Target, an Lsr2 DNA-binding domain-containing protein from Actinomadura: MITMSDVYERDEWETDLSYARRIAHVEYGRRLRAWAKEKGLSVNERGRIPSAVMAMYGEATGDDLTTMLARIDREHGQPGAD

Starting antibody Fv: VH: QVQLVQSGAEVKKPGSSVKVSCKASGYTDTYYDISWVRQAPGQGLEWMGRIITIDGATNYAQKFQGRVTITADKSTSTAYMELSSLRSEDTAVYYCARWTLFTVNADDPNYWGQGTTVTVSS VL: QSVLTQPPSASGTPGQRVTISCSGSSSNIGDGSINWYQQLPGTAPKLLIYDNNKRPRGVPDRFSGSKSGTSASLAISGLQSEDEADYYCAAEDFSTGDDVFGGGIKLTVL

The two are predicted to dock like this:
């Protein structure tokens, strides 16, 4: 099993963009699951997060993975945007 | 476009083990799980287990607990399923299936390998 | 015996609307999300519906999914001959963490 510190280590083959996107997913999943636990909602400890649960989380908190990924893509996909 | 390519067909004797590989190509994201699902001749789909590649966590169906081991090698984008103590009823097509962990992006969230036929006969 | 219950077969004629049912329990369909797979003869399964009612790219909108309580339905409108296949419902079971499948339903287009 990979530890939390190992999850944050950049893989040799990752670009700046792919690493940033992966970390965004890891951090989003952790925030969402903590929120769901607090609300008594059933979400698996790991794995897939259904779009309906993500929508509930986004509406309740304003934390929106799609918006965050779009910003990351613009920042790493633009000349000189890093 | 993501493809999952599985290793070739296997013919095995009872009591032996089989290890099937599932190599992903065309990946642009690093977050997914890999499930293994089998289908005996003329039968339905049967989930065996999964690995979450971000943290290496596994979950195995109780029927296969103790006989199945699912692993992944992130450096080669390859997942493996090993089934031990084979019996004739393990004769099946074995599929790997990938799910994107978060289904909000435009990519297709789920892909299947072509299947690997494992025949267990004496 | 499959964890999710589906009728073993269904049939329809071209142009018809058919509905395929799937029954489960609170720990799978009730609490979770249902997915639907199509399996054409001799091929790997293909995702038709995820998260109860979402279609992946390339799946026509004549395929639709719904869920009520511990039951789910896949509807196919404008039935076509190429829709003849086996259809599986699937869900995550939150009591075990497993994915669970229905037994599959053979749809015949007459």
């Amino acid at each position: 099993m990979i530890t939390m510190s190992d999850v944050y280590e950049r893989d040799e083959w990752e670009t700046d963009l792919s690493y940033a996107r992966r970390i965004a997913h890891v951090e989003y999943g952790r925030r969402l699951r903590a929120w769901a636990k607090e609300k008594g909602l059933s979400v698996n400890e790991r794995g897939r997060i259904p779009s309906a649960v993500m929508a509930m989380y986004g509406e309740a908190t304003g934390d929106d993975l799609t918006t965050m990924l779009a910003r990351i893509d613009r920042e790493h996909g633009q000349p000189g945007a890093d | 476009q993501v493809q999952l390519v599985q290793s070739g067909a296997e013919v095995k004797k009872p009591g032996s083990s089989v290890k099937v590989s599932c190599k992903a190509s065309g990946y642009t994201d690093t977050y997914y799980d890999i499930s293994w699902v089998r289908q005996a001749p003329g039968q339905g789909l049967e989930w065996m287990g999964r690995i979450i590649t971000i943290d290496g966590a596994t979950n195995y169906a109780q029927k296969f607990q103790g006989r199945v081991t699912i692993t992944a090698d992130k450096s080669t984008s390859t997942a493996y399923m090993e089934l031990s103590s084979l019996r004739s009823e393990d004769t099946a097509v074995y599929y790997c299936a990938r799910w994107t962990l978060f289904t909000v992006n435009a990519d297709d969230p789920n892909y299947w390998g072509q299947g690997t036929t494992v025949t267990v006969s004496s | 015996q499959s964890v999710l219950t589906q009728p073993p077969s269904a049939s329809g004629t071209p142009g018809q609307r058919v509905t395929i049912s799937c029954s489960g329990s609170s720990s799978n369909i009730g609490d979770g999300s249902i997915n639907w797979y199509q399996q054409l003869p001799g091929t790997a399964p293909k995702l038709l519906i995820y998260d109860n009612n979402k279609r992946p790219r390339g799946v026509p909108d004549r395929f639709s999914g719904s869920k009520s309580g511990t039951s789910a339905s896949l509807a196919i409108s404008g039935l076509q001959s190429e829709d003849e296949a086996d259809y599986y419902c699937a869900a995550e079971d939150f009591s075990t963490g497993d994915d669970v499948f229905g037994g599959g339903i053979k749809l015949t287009v007459l």

The site centred on the target's loop from S42 to P50 and the helical residues from R21 to G29. In the starting model, heavy F102 of CDR-H3 lay among target H25, Y28, G29, I49, M54 and L65. Acidic side chains met the target's arginines: heavy D29 paired with R21, heavy D55 with R46, and both heavy D33 and light D99 with R48. Antibody residues are always marked heavy or light and are numbered sequentially along each chain; unmarked residues belong to the target. All structures and binding effects here were predicted by computation, not measured.

Trial 1, heavy D33N/L101V, reduced predicted binding. Heavy D33 in CDR-H1 had formed a salt bridge with R48, while heavy L101 in CDR-H3 had rested on G47 and shared a backbone hydrogen bond with I49. The variant could not be placed reliably on the target. Either the lost charge or the shorter, branched valine could have been responsible.

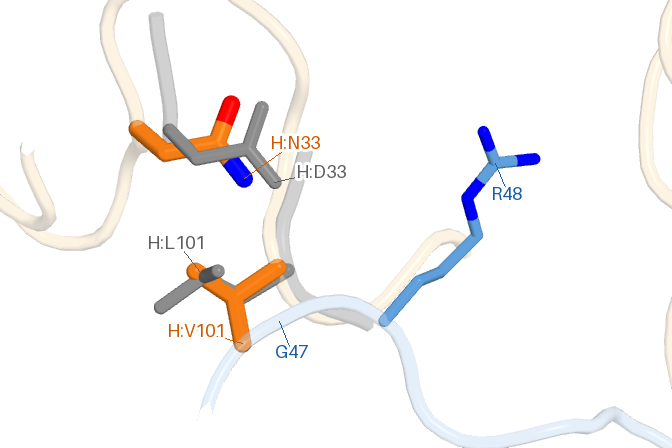
Heavy D33N/L101V near target G47 and R48, with old side chains gray, new ones orange and target residues blue. Only one of the repeated predictions is pictured each time, with dashes for its possible hydrogen bonds; the description keeps to bonds found in a majority of the models.

In trial 2, heavy F102K also reduced predicted binding. The phenylalanine had occupied the largely nonpolar patch around Y28, I49, M54 and L65, and with lysine no dependable binding arrangement emerged. A flexible, charged side chain was probably a poor substitute for the ring in those surroundings.

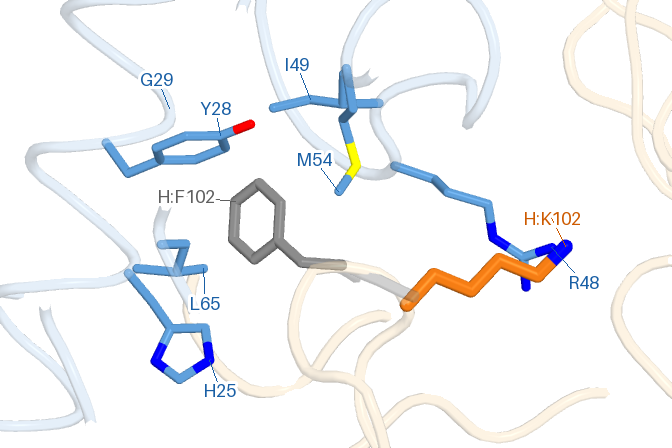
Heavy F102K among target H25, Y28, G29, R48, I49, M54 and L65.

Light D31N/F94N left predicted binding unchanged in trial 3. Light D31 in CDR-L1 had grazed S42, and light F94 in CDR-L3 had lain against S42 and N44. The antibody shifted, leaving both asparagines only brushing the region around S51 and A52. Heavy D55 exchanged its R46 salt bridge for hydrogen bonds to R46 and G47, so gains and losses may have balanced.

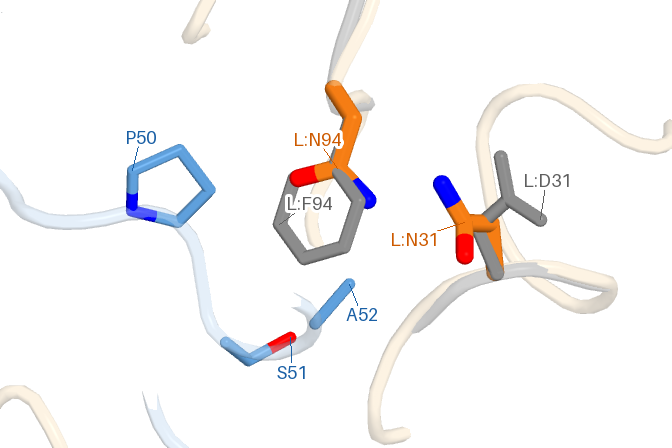
Light D31N/F94N near target P50, S51 and A52, with the old binder laid onto the new pose.

Trial 4 tested heavy R50Q in CDR-H2, and predicted binding stayed about the same. The arginine had placed a positive charge close to target R48, whereas glutamine hydrogen-bonded to it. That local benefit may have been offset by a shift that separated heavy W99 from R48 and broke the salt bridge between heavy D55 and R46.

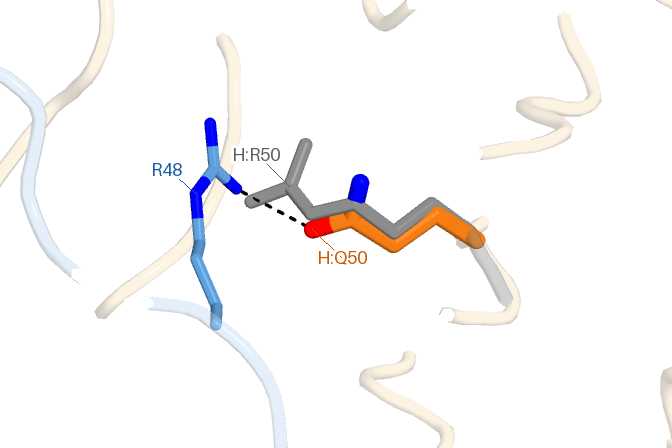
Heavy R50Q beside target R48, with the old binder superimposed on the new pose.

With heavy I52A in trial 5, predicted binding was again unchanged. Alanine still met G47 from this CDR-H2 position, suggesting that the larger side chain was dispensable. As the antibody moved, heavy D55 gained hydrogen bonds to R46 and G47, while heavy L101 lost its backbone bond to I49.

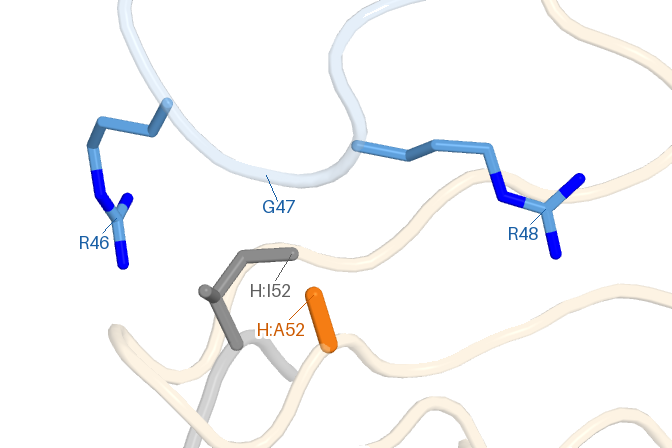
Heavy I52A beside target R46, G47 and R48.

Heavy L101Q, trial 6, made no appreciable difference to predicted binding. In place of leucine's contact with G47 and main-chain bond to I49, glutamine hydrogen-bonded to the I49 backbone and reached M54 in a shifted complex. The position apparently tolerated a polar side chain. The starting design remained the current lead.

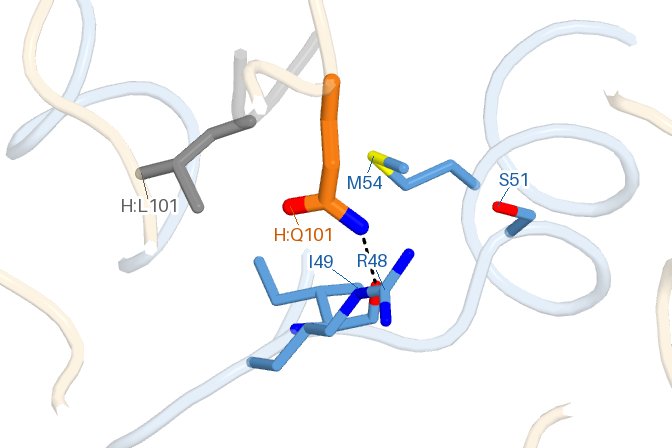
Heavy L101Q near target R48, I49, S51 and M54, with the old binder laid onto the new pose.

In trial 7, light F94I improved predicted binding and became part of the current lead. Phenylalanine had pressed against S42 and N44, whereas isoleucine only skimmed N44. A smaller hydrophobic group may have fitted this end of the loop more easily, but the contacts did not explain the gain.

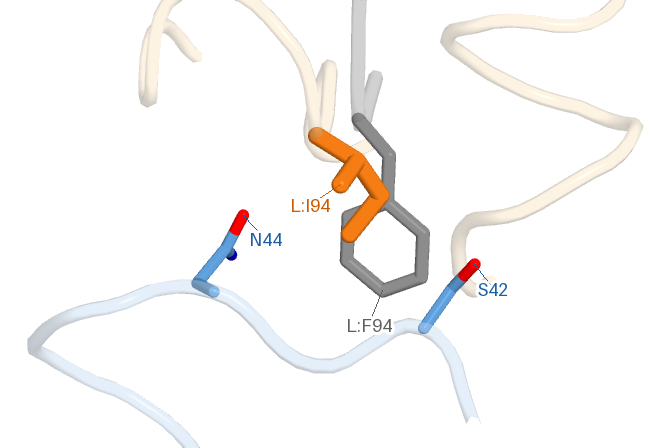
Light F94I beside target S42 and N44.

Trial 8, heavy A57D in CDR-H2, left predicted binding unchanged and was not kept. Aspartate preserved alanine's contact with R46 and added a salt bridge to it. With heavy D55 already paired to that arginine, another acid may have offered little beyond the cost of shedding its water.

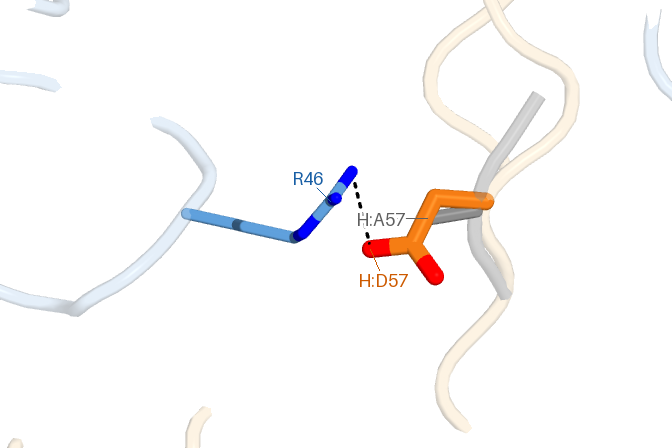
Heavy A57D beside target R46.

Heavy T103V in trial 9 also had no clear effect on predicted binding. This CDR-H3 threonine had made only glancing contact with I49, S51 and M54, and valine stayed similarly marginal to S51 and M54. Exchanging a hydroxyl for a methyl probably mattered little with so little contact.

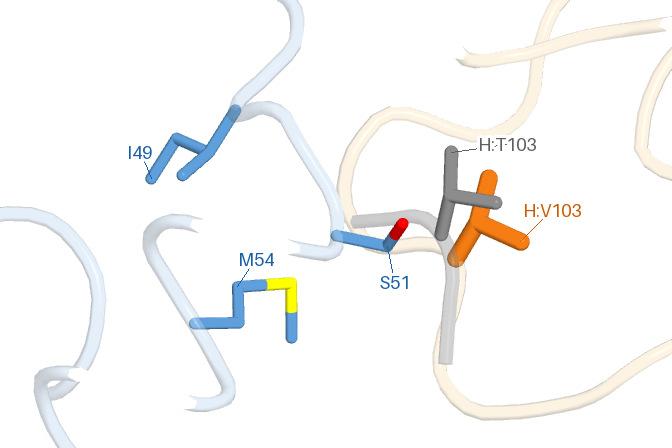
Heavy T103V near target I49, S51 and M54.

Trial 10 combined heavy W99H/light E92W, and predicted binding improved. In CDR-H3, histidine lay against R48 as tryptophan had. In CDR-L3, glutamate's hydrogen bond to N44 and salt bridge with R48 gave way to a tryptophan spread across N44, R48 and P50. Heavy R50 also no longer sat close to R48. Aromatic faces suit arginine and proline, so broader coverage of the loop may have helped, although neither replacement was tested alone. Both were carried forward.

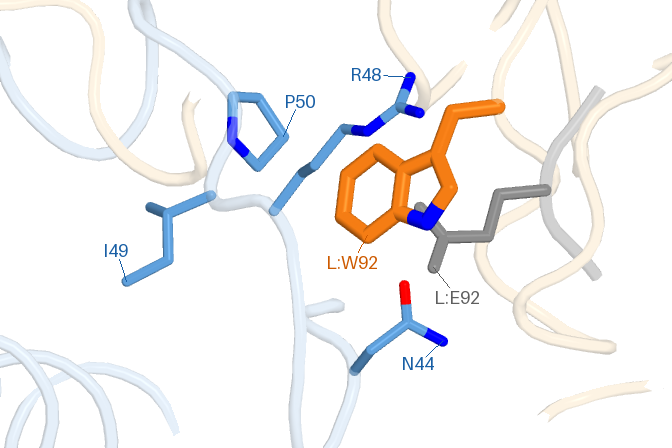
Light E92W with target N44, R48, I49 and P50.

Light S33D in CDR-L1 improved predicted binding in trial 11 and joined the current lead. Serine had scarcely reached P50 and S51. Aspartate settled against both and hydrogen-bonded to the backbone and side chain of S51. A carboxylate suits the exposed backbone amides at the start of a helix, which plausibly explained the gain. Heavy V104 also gained contact with M54, although hydrogen bonds from light D51 to S51 and from heavy L101 to I49 were lost.

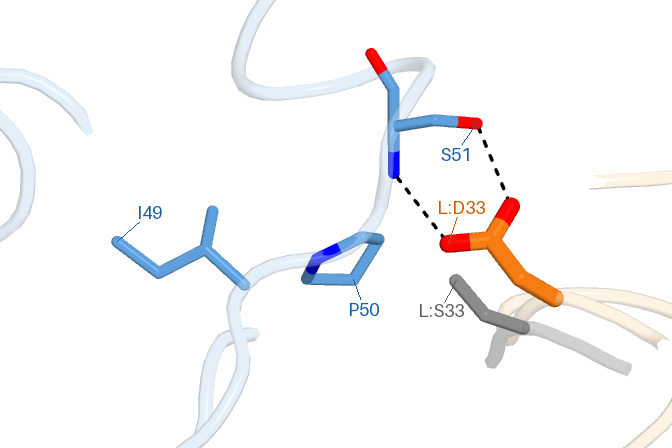
Light S33D beside target I49, P50 and S51.

In trial 12, light W92Y left predicted binding about level. Tryptophan had covered N44, R48, I49 and P50. Tyrosine stayed against R48 and hydrogen-bonded to its backbone and to N44, apparently making up for its smaller ring with polar contacts. The current lead retained tryptophan.

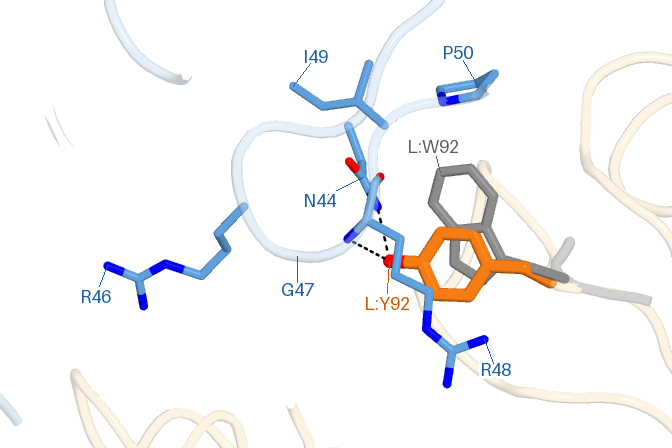
Light W92Y with target N44, R46, G47, R48, I49 and P50.

Trial 13 introduced heavy D33E, with predicted binding unchanged. The longer acid kept the R48 salt bridge and also lay against that arginine, while light W92 gained a hydrogen bond to N44. Either acid seemed able to supply the charge, and aspartate stayed.

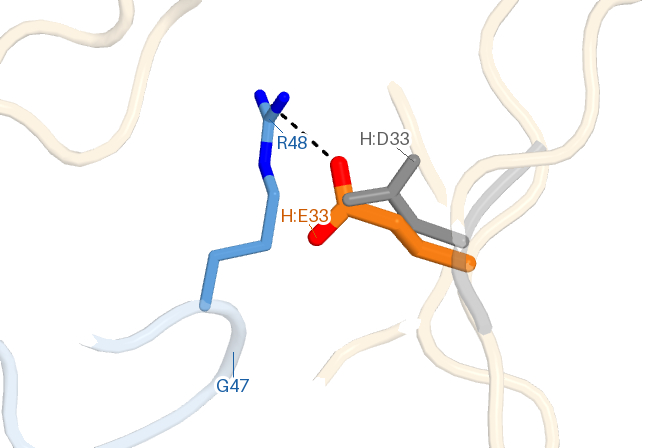
Heavy D33E beside target G47 and R48.

Heavy S35D in CDR-H1 reduced predicted binding in trial 14. Both serine and aspartate only grazed R48, so the added charge found no salt bridge. Elsewhere, heavy V104 lost contact with M54 and heavy Y31 gained a hydrogen bond to R21. An unpaired carboxylate near heavy D33 may have been costly, though the contacts did not settle the cause.

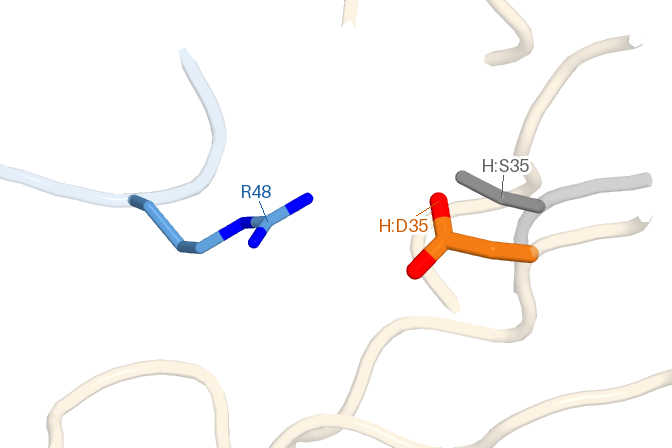
Heavy S35D near target R48.

With light G97N in trial 15, predicted binding held steady. Glycine in CDR-L3 had hardly met N44, whereas asparagine hydrogen-bonded to it, and heavy N105 gained a bond to T66. Such bonds may simply have replaced bonds to water. The replacement was not retained.

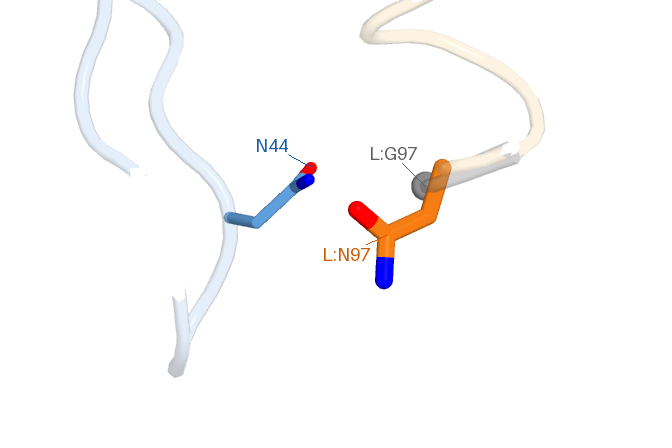
Light G97N beside target N44.

Trial 16, heavy I54V, left predicted binding unchanged. Isoleucine in CDR-H2 had leaned on R22, and valine rested on V7 instead, apparently an even exchange of packing partners.

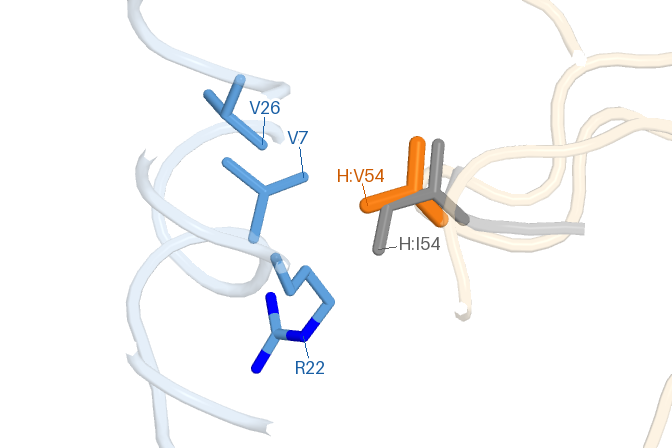
Heavy I54V with target V7, R22 and V26.

Heavy I52L/A57L in trial 17 likewise produced no clear change in predicted binding. Heavy L52 met R46 and G47, and heavy L57 met R46, just as their predecessors had. The altered shape and extra bulk found no new packing partners, and the current lead stood.

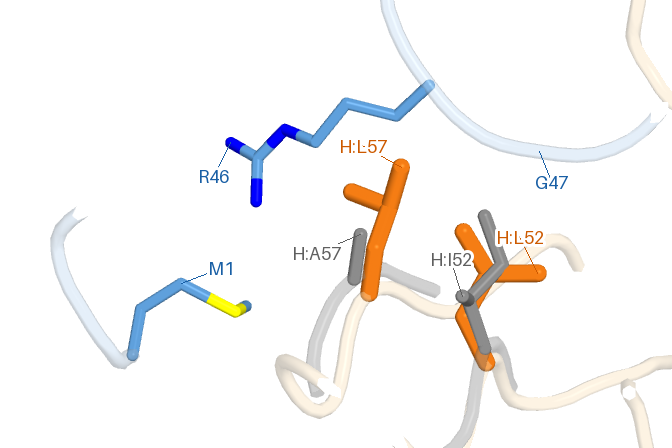
Heavy I52L/A57L with target M1, R46 and G47.

In trial 18, heavy D29F/D33E greatly reduced predicted binding. Heavy E33 maintained the R48 salt bridge, but heavy F29 in CDR-H1 lost aspartate's bridge to R21 and found no stable partner. The antibody shifted, drawing heavy F102 away from Y28 and L65 and breaking the salt bridge between framework heavy K74 and D11. Because heavy D33E alone had been neutral on the same lead, heavy D29F was the likely cause, perhaps by removing a charge pair that oriented the antibody.

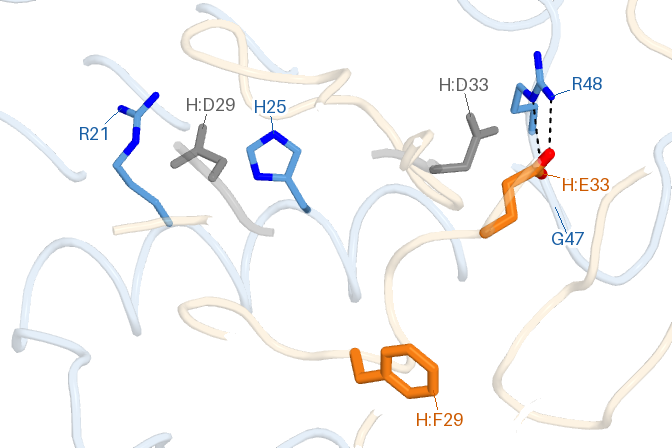
Heavy D29F/D33E with target R21, H25, G47 and R48.

The best design overall carried heavy W99H and light S33D/E92W/F94I. Its predicted binding was greatly improved over the start, and its interface was modelled with moderate confidence.

Final design: VH: QVQLVQSGAEVKKPGSSVKVSCKASGYTDTYYDISWVRQAPGQGLEWMGRIITIDGATNYAQKFQGRVTITADKSTSTAYMELSSLRSEDTAVYYCARHTLFTVNADDPNYWGQGTTVTVSS VL: QSVLTQPPSASGTPGQRVTISCSGSSSNIGDGDINWYQQLPGTAPKLLIYDNNKRPRGVPDRFSGSKSGTSASLAISGLQSEDEADYYCAAWDISTGDDVFGGGIKLTVL

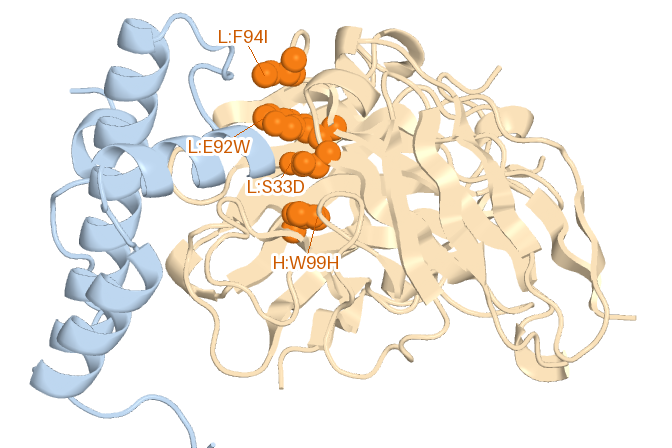
The whole final complex, with the target pale blue, the binder pale orange and side chains that differ from the start as orange spheres.

The predictions favored a hydrophobic anchor flanked by acids with definite partners. Heavy F102 supplied the aromatic ring for the patch around Y28, I49, M54 and L65. Heavy D29 paired with R21, and either aspartate or glutamate at heavy 33 paired with R48. Heavy D55 and light D99 also bridged to R46 and R48, respectively, but were never varied. On the light chain, the models preferred aspartate at 33 to hydrogen-bond with S51, isoleucine over phenylalanine at 94, and tryptophan or tyrosine at 92 against R48, a preference seen only alongside heavy H99.

Heavy 50, 52, 54, 57, 101 and 103 and light 97 each accepted a replacement without predicted benefit, even where a hydrogen bond or salt bridge was added. The predictions argued against lysine at heavy 102, a bulky neutral residue in place of the acid at heavy 29, an unpaired acid at heavy 35, and the combination heavy D33N/L101V.